# Shaping a nanobody against the TRUD domain of tRNA pseudouridine synthase D

The target was the TRUD domain of tRNA pseudouridine synthase D from Aeromonas salmonicida. Its binding site was a largely helical surface mixing nonpolar side chains with glutamates. The binder was a 126-residue nanobody.

Target sequence: GVPNYYGEQRFGRGGNNLEAAKAMFAGKRIKDRNKRSLYLSAARSMLFNAIVSARIEQGLAHQLLAGDCVMLKGSHSIFSEEVLTPELAARLASGDVQLTASLWGRGRLASQGAAAEFEQAVLAPYAEWCDGLEKAGLDQDRRPLLL

Starting binder sequence: QVQLVETGGGLVQPGGSLRLSCTASGFDFSKSVMRWVRQAPGKGLEWLSGILWHRGYKTYADSVKGRFTISRDNAKNTLYLQMNSLQPDDTAVYFCAALIVTALEFGGPLELHIYWGQGTQVTVSS

Computed backbone of the complex, before any changes:
Amino acid sequence: GVPNYYGEQRFGRGGNNLEAAKAMFAGKRIKDRNKRSLYLSAARSMLFNAIVSARIEQGLAHQLLAGDCVMLKGSHSIFSEEVLTPELAARLASGDVQLTASLWGRGRLASQGAAAEFEQAVLAPYAEWCDGLEKAGLDQDRRPLLL
Amino acid sequence: QVQLVETGGGLVQPGGSLRLSCTASGFDFSKSVMRWVRQAPGKGLEWLSGILWHRGYKTYADSVKGRFTISRDNAKNTLYLQMNSLQPDDTAVYFCAALIVTALEFGGPLELHIYWGQGTQVTVSS
């Protein structure tokens, strides 16, 4: 599979939606509800893309971490297991489950253990964005890492 | 320059307790993911516990859950591991580690680094 990135269309021409999101989280008031929604979506998508890129850079695009949140093929059902097992690794290799990354929001991160530590480490430089997404009322969700 | 220094190891009898400290410098401790890892004689590294920057959520390996407690004091840039009910098979060198990610430019490539302390010896012996 290929990385399941959000494409440049999500971020506007020249990344305009990301720059606007940055200003919004820094305190700039956005009156237009449609623009505010676009900026929140762009920010959330950028954070997801950051996790995908970090997994690829670390050689983890196809490799299960202990605590990874996986999604059943053909459904929205997710689960995570604290202990990495040969059985779960085989399910990943066969395509029965697929790796996911966070779409950031309120609530508990669905990954746990080492996987949760990885995702949080990646998002630490964007802690203010994470806070802003939560305050805007978005909830934690998962998106498949690969297509 | 990132530095992590563990202290508090030593010799303790079975059933005893120890508290390890890890003093950190060179990065924003309050927005970091920290973990404790140990290496028993002749064995590989074993992850024990982590503490996340978001809401201070804590995670534990099953082998130490209920006996060990991770905590942090952001004002002192110090990570702690309270270890209770110690047994001989807890004998190991204990390391603190930091998972640090930096962005070179906004929205650009990320660099992930794992920094380690020198370790502190814990020996549980009757």

Numbering is sequential along each chain, without an antibody scheme. All structures and binding changes were computed, and none was measured at the bench.

At the start, the binder's CDR1 and CDR2 loops gathered around target Glu117, Gln120 and Glu134, while CDR3 reached target Phe118, Pro125 and Trp129. Each variant was made from the running best and compared with it.

## Threonine in place of Val33, glutamate in place of Arg55, phenylalanine in place of Tyr57

After these mutations, the binder was predicted to bind far more loosely. Its Val33 had rested against target Glu117, Gln120 and Ala121, Arg55 had formed a salt bridge with target Glu134, and Tyr57 had grazed target Arg108. The variant could not be placed reliably. Repulsion between binder Glu55 and target Glu134 was one plausible cause.

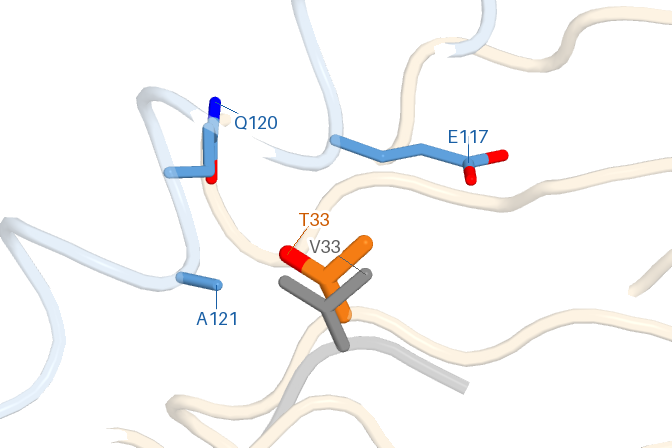
Threonine (orange) in place of binder Val33 (gray), with target Glu117, Gln120 and Ala121 (blue). The close-ups each come from a single predicted structure, whose polar contacts are dashed; the description keeps to bonds found in a majority of the models.

## Isoleucine in place of Leu99, histidine in place of Leu112

This variant was a keeper, predicted to bind better, and became the running best. Both CDR3 positions retained their target partners: Ala121 for residue 99, Gln58 and Phe118 for residue 112. Elsewhere, binder Gly107 gained a backbone hydrogen bond to target Tyr126, while binder Leu110 eased off target Ala50. Contacts at the mutated positions did not explain the gain.

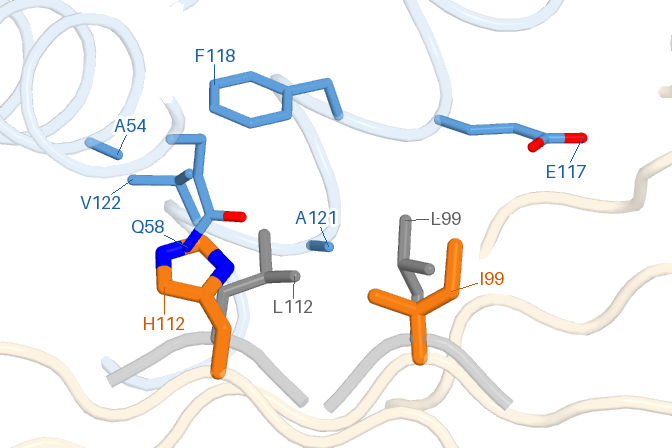
Histidine in place of binder Leu112 and isoleucine in place of Leu99, with target Gln58, Phe118 and Ala121.

## Tyrosine in place of Arg35, isoleucine in place of Leu52, tryptophan in place of Leu110

These changes greatly decreased predicted affinity. In CDR1, Arg35 had paired with target Glu117, a salt bridge that neutral tyrosine cannot make. Binder Leu52 had lain against target Ala116, Glu117 and Gln120, whereas Leu110 had only skimmed the surface. With no dependable complex to inspect, lost charge and altered shape both remained possible explanations.

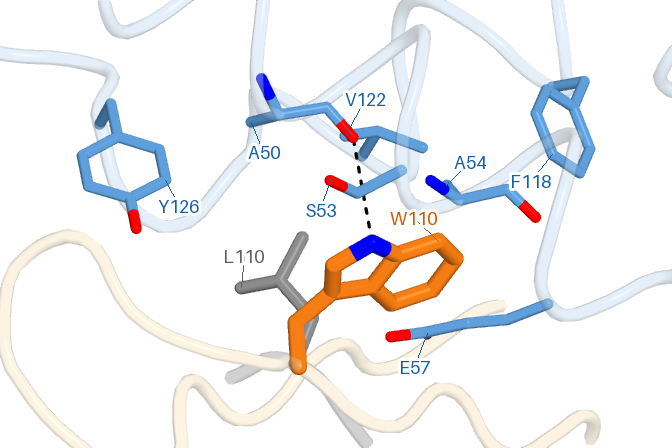
Tryptophan in place of binder Leu110, with target Ala50, Glu57, Val122 and Tyr126.

## Methionine in place of Lys31, isoleucine in place of Trp53, threonine in place of His54

The result was a large loss of predicted affinity. In CDR2, Trp53 had hydrogen-bonded to target Gln120 and covered target Leu123, Ala124, Ala127 and Cys130. Neighbouring His54 had touched target Trp104 and hydrogen-bonded to target Glu134, while binder Lys31 had met target Ala127. No convincing arrangement emerged, perhaps because short, branched side chains could not reach as far as the rings.

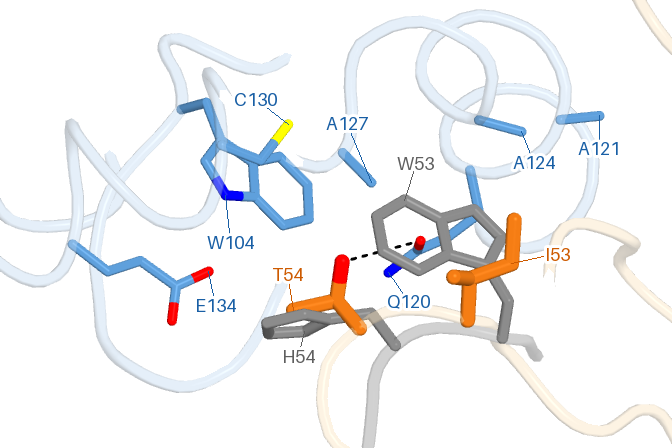
Isoleucine in place of binder Trp53 and threonine in place of His54, with target Trp104, Gln120 and Glu134.

## Histidine in place of Leu52, tyrosine in place of Trp53, aspartate in place of Tyr57

The expected effect on affinity was severely detrimental. These CDR2 residues had surrounded target Gln120, with Tyr57 only loosely involved, and their replacements' contacts were uncertain. Tyrosine kept position 53 aromatic but may have covered too little surface, and histidine brought polarity where leucine had supplied nonpolar packing.

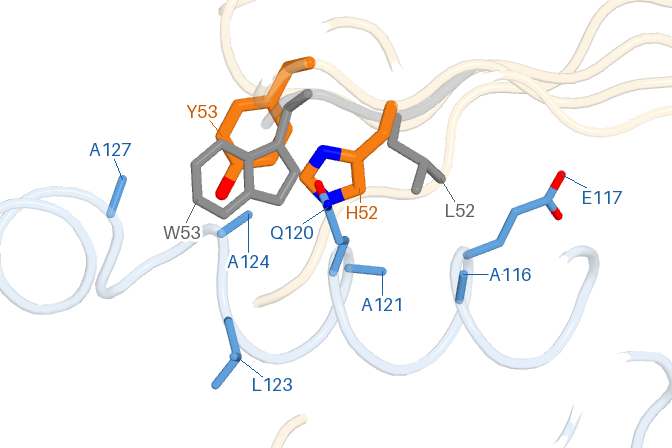
Tyrosine in place of binder Trp53 and histidine in place of Leu52, overlaid on the earlier pose, with target Glu117, Gln120 and Ala124.

## Valine in place of Trp53, glutamine in place of His54, aspartate in place of Glu105

Per the model, binding moved sharply downward from the running best, leaving no trustworthy pose. Glu105 in CDR3 had merely brushed target Tyr126. Suspicion therefore fell more on losing binder Trp53 and His54, whose rings had sat against target Leu123 and Trp104, respectively.

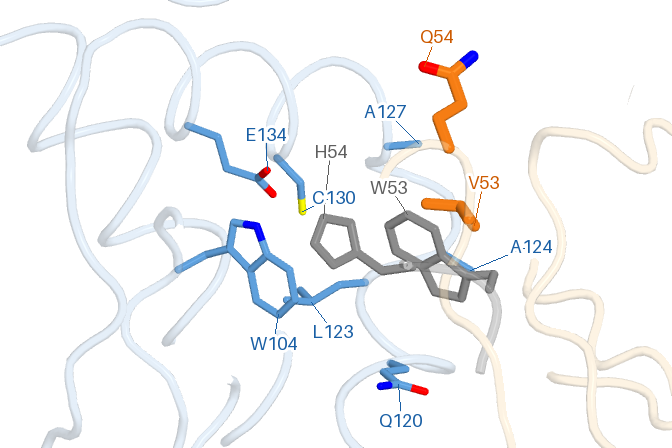
Valine in place of binder Trp53 and glutamine in place of His54, with target Trp104, Gln120 and Leu123.

## Asparagine in place of Gly50, phenylalanine in place of His54, asparagine in place of Gly107

With these mutations, the binder was expected to hold far more loosely, and its placement was unresolved. Phenylalanine could not reproduce the side-chain hydrogen bond from binder His54 to target Glu134. Binder Gly50 had lain near target Glu117, and binder Gly107 had bonded through its backbone to target Tyr126. Adding side chains there may have crowded the loops.

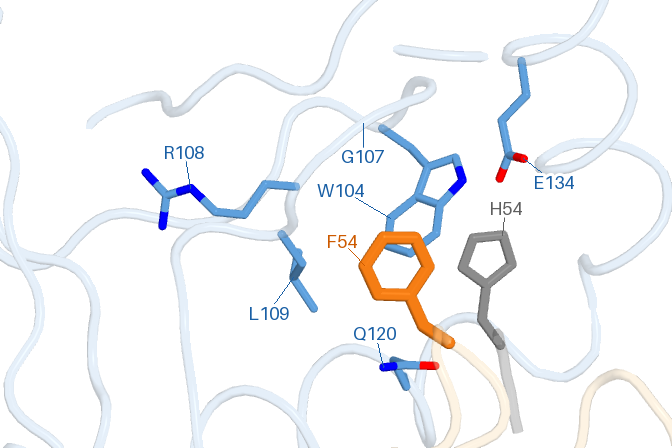
Phenylalanine in place of binder His54, with target Trp104, Gln120 and Glu134.

## Alanine in place of Leu52, glutamate in place of Tyr57, arginine in place of His112

This variant was dropped, as it was predicted to bind worse. Binder Ala52 still reached target Gln120 but lost Ala116 and Glu117. Binder Arg112 left target Phe118 and scarcely met Gln58. Binder Glu57 gained a salt bridge to target Arg108, but the bridge between binder Arg55 and target Glu134 disappeared, as did hydrogen bonds from binder Trp47 and Trp53. The losses apparently outweighed the new contacts.

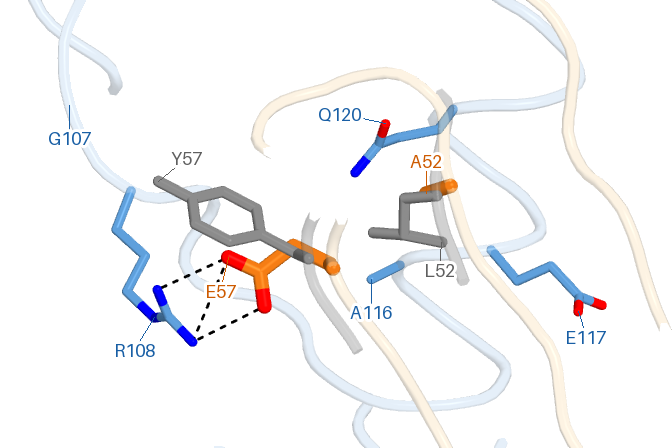
Alanine in place of binder Leu52 and glutamate in place of Tyr57, with target Arg108, Ala116 and Gln120.

## Lysine in place of Arg35, asparagine in place of Leu52, leucine in place of Thr59

Together, these changes steeply decreased modelled affinity, and no reliable complex resulted. Binder Arg35 and Leu52 had both engaged target Glu117, while Thr59 had rested on target Gly113. Lysine preserved the charge but perhaps not arginine's reach and geometry. Polar asparagine or the bulkier leucine could also have been responsible.

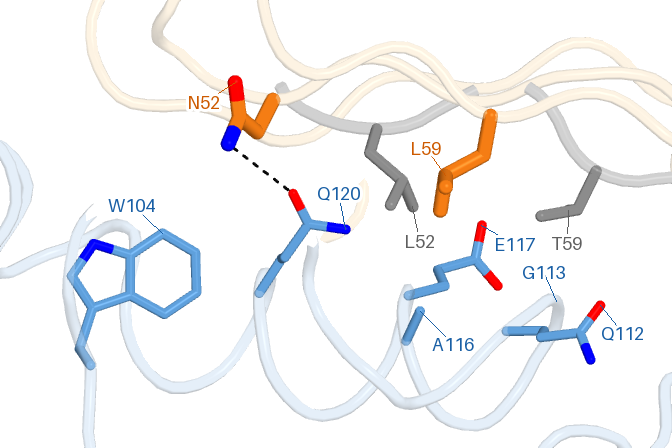
Asparagine in place of binder Leu52 and leucine in place of Thr59, with target Gly113, Ala116 and Glu117.

## Phenylalanine in place of Gly50, tyrosine in place of Phe106

This pair brought a large predicted affinity loss, with the new contacts undetermined. Gly50 in CDR2 had just reached target Glu117, where a ring may have found no room. Phe106 in CDR3 had nestled against target Tyr126 and Trp129, where an added hydroxyl might have been costly to bury.

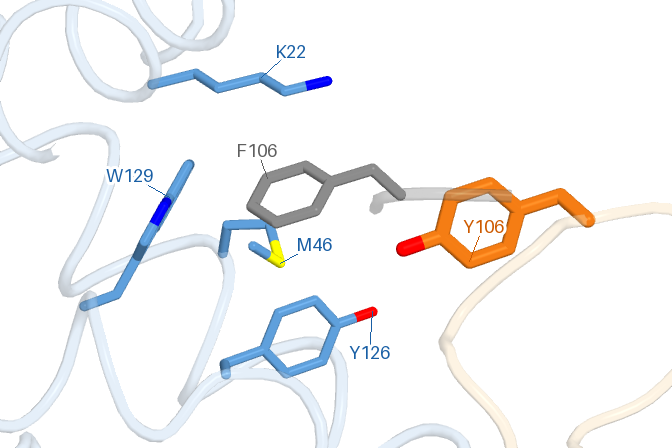
Tyrosine in place of binder Phe106, overlaid on the earlier pose, with target Lys22, Met46, Tyr126 and Trp129.

## Glutamate in place of Gly50, tryptophan in place of Tyr57

The computed effect on affinity was strongly detrimental. Binder Tyr57 had made only glancing contact around target Arg108. No credible pose was obtained, but glutamate at binder position 50 would plausibly have pushed both bulk and like charge toward target Glu117.

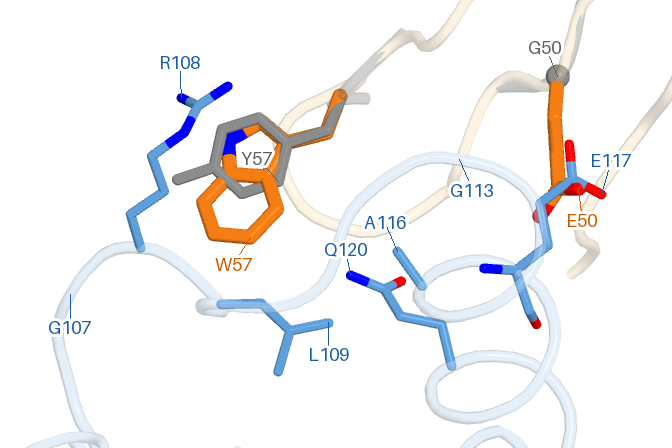
Tryptophan in place of binder Tyr57 and glutamate in place of Gly50, overlaid on the earlier pose, with target Arg108, Glu117 and Gln120.

## Leucine in place of Ile99, proline in place of Gly107, methionine in place of His112

Modelled binding moved upward, making this the running best. Binder Leu99 touched target Glu117 as well as Ala121, and binder Pro107 exchanged the backbone bond to target Tyr126 for packing against target Leu18. Binder Met112 retained target Gln58 and Phe118. Elsewhere, binder Val101 gained target Pro125, and Trp53 lost a hydrogen bond to target Gln120. Proline may have steadied CDR3, and flexible methionine may have suited the target's phenylalanine ring, but neither was tested alone.

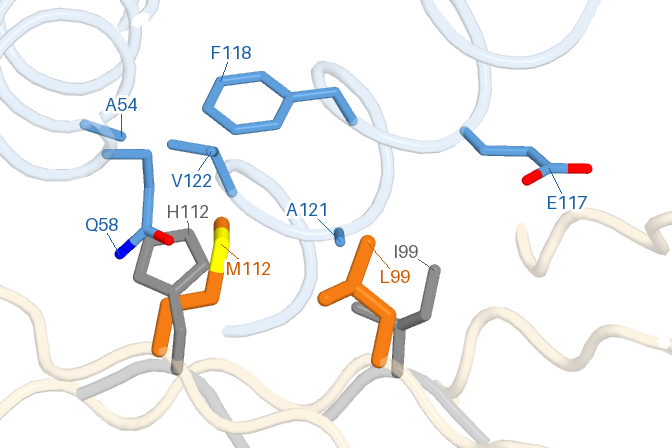
Methionine in place of binder His112 and leucine in place of Ile99, with target Gln58, Phe118 and Ala121.

## Valine in place of Ala103, lysine in place of His113

After these CDR3 mutations, the binder was predicted to bind tighter, and both were carried forward. Binder Val103 settled against target Pro125 and Tyr126, which alanine had hardly reached. Binder position 113 made no lasting target contact before or after. The added nonpolar packing may have helped, even as binder Arg55 lost its bridge to target Glu134 and Leu110 its packing against target Tyr126.

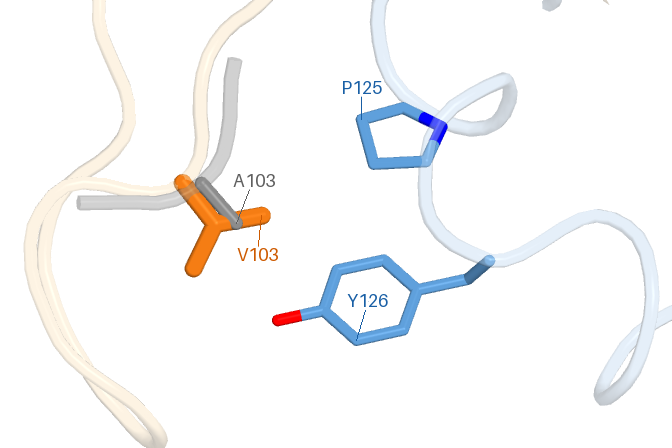
Valine in place of binder Ala103, with target Pro125 and Tyr126.

## Glutamate in place of Tyr57, valine in place of Thr59, isoleucine in place of Leu99

This variant was kept as the running best, with better predicted binding. Binder Glu57 hydrogen-bonded to target Gln120, whereas tyrosine had only grazed target Arg108. Binder Val59 stayed on target Gly113 but gave up threonine's hydrogen bond to target Glu117, and binder Ile99 touched target Glu117 alongside Ala121. The binder's Arg55 bridge returned, while its Lys31 left target Ala127 and Val101 left target Ala121. No single mutation could be credited.

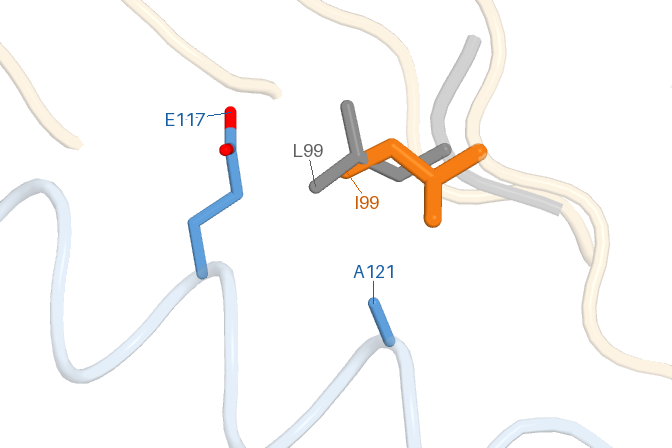
Isoleucine in place of binder Leu99, with target Glu117 and Ala121.

## Histidine in place of Val33, asparagine in place of Trp53

These changes greatly decreased the binder's predicted affinity. Its residue 33 shifted from target Glu117 and Ala121 to Ala121 and Ala124, and Asn53 held none of tryptophan's contacts. Binder His54 lost target Trp104 and Gln120, while binder Arg55 gained a salt bridge to target Asp131. The pattern suggested that CDR2 had slipped from its seat.

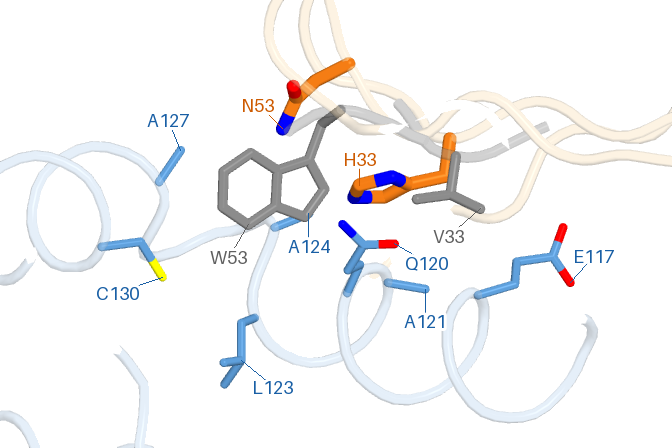
Asparagine in place of binder Trp53 and histidine in place of Val33, with target Gln120, Ala121 and Ala124.

## The overall best design

The best design differed from the start by Glu57, Val59, Ile99, Val103, Pro107, Met112 and Lys113. It was predicted to bind far better, with a confidently modelled interface.

Final binder sequence: QVQLVETGGGLVQPGGSLRLSCTASGFDFSKSVMRWVRQAPGKGLEWLSGILWHRGEKVYADSVKGRFTISRDNAKNTLYLQMNSLQPDDTAVYFCAAIIVTVLEFPGPLEMKIYWGQGTQVTVSS

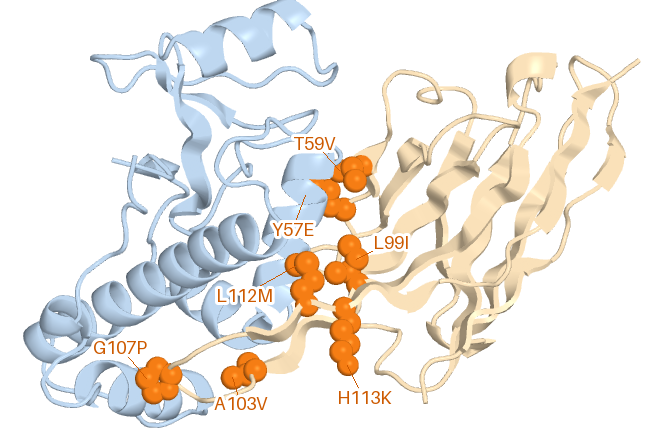
The final complex, with the target pale blue, the binder pale orange and side chains differing from the start as orange spheres.

## What this target wants from a binder

The predictions favored a CDR2 core around target Gln120: nonpolar Leu52, the broad ring of Trp53, and His54, a ring able to hydrogen-bond to target Glu134. They also favored arginines at binder positions 35 and 55, facing target Glu117 and Glu134, with compact Val33 and minimal Gly50 nearby. Every variant altering these positions fared worse, although always with several mutations at once.

In CDR3, the predictions favored nonpolar packing: Val103 on target Pro125 and Tyr126, Phe106 on target Trp129, Pro107 on target Leu18, and Met112 on target Phe118. Leucine and isoleucine at binder position 99 both appeared in improved variants. In CDR2, Val59 was accommodated, while Glu57 accompanied both a loss and a gain, leaving its own contribution uncertain.

The changes to avoid, on these predictions, were shrinking binder Trp53, replacing Leu52 or His54, adding a side chain at position 50, and removing or reversing the positive charges that faced the target's glutamates.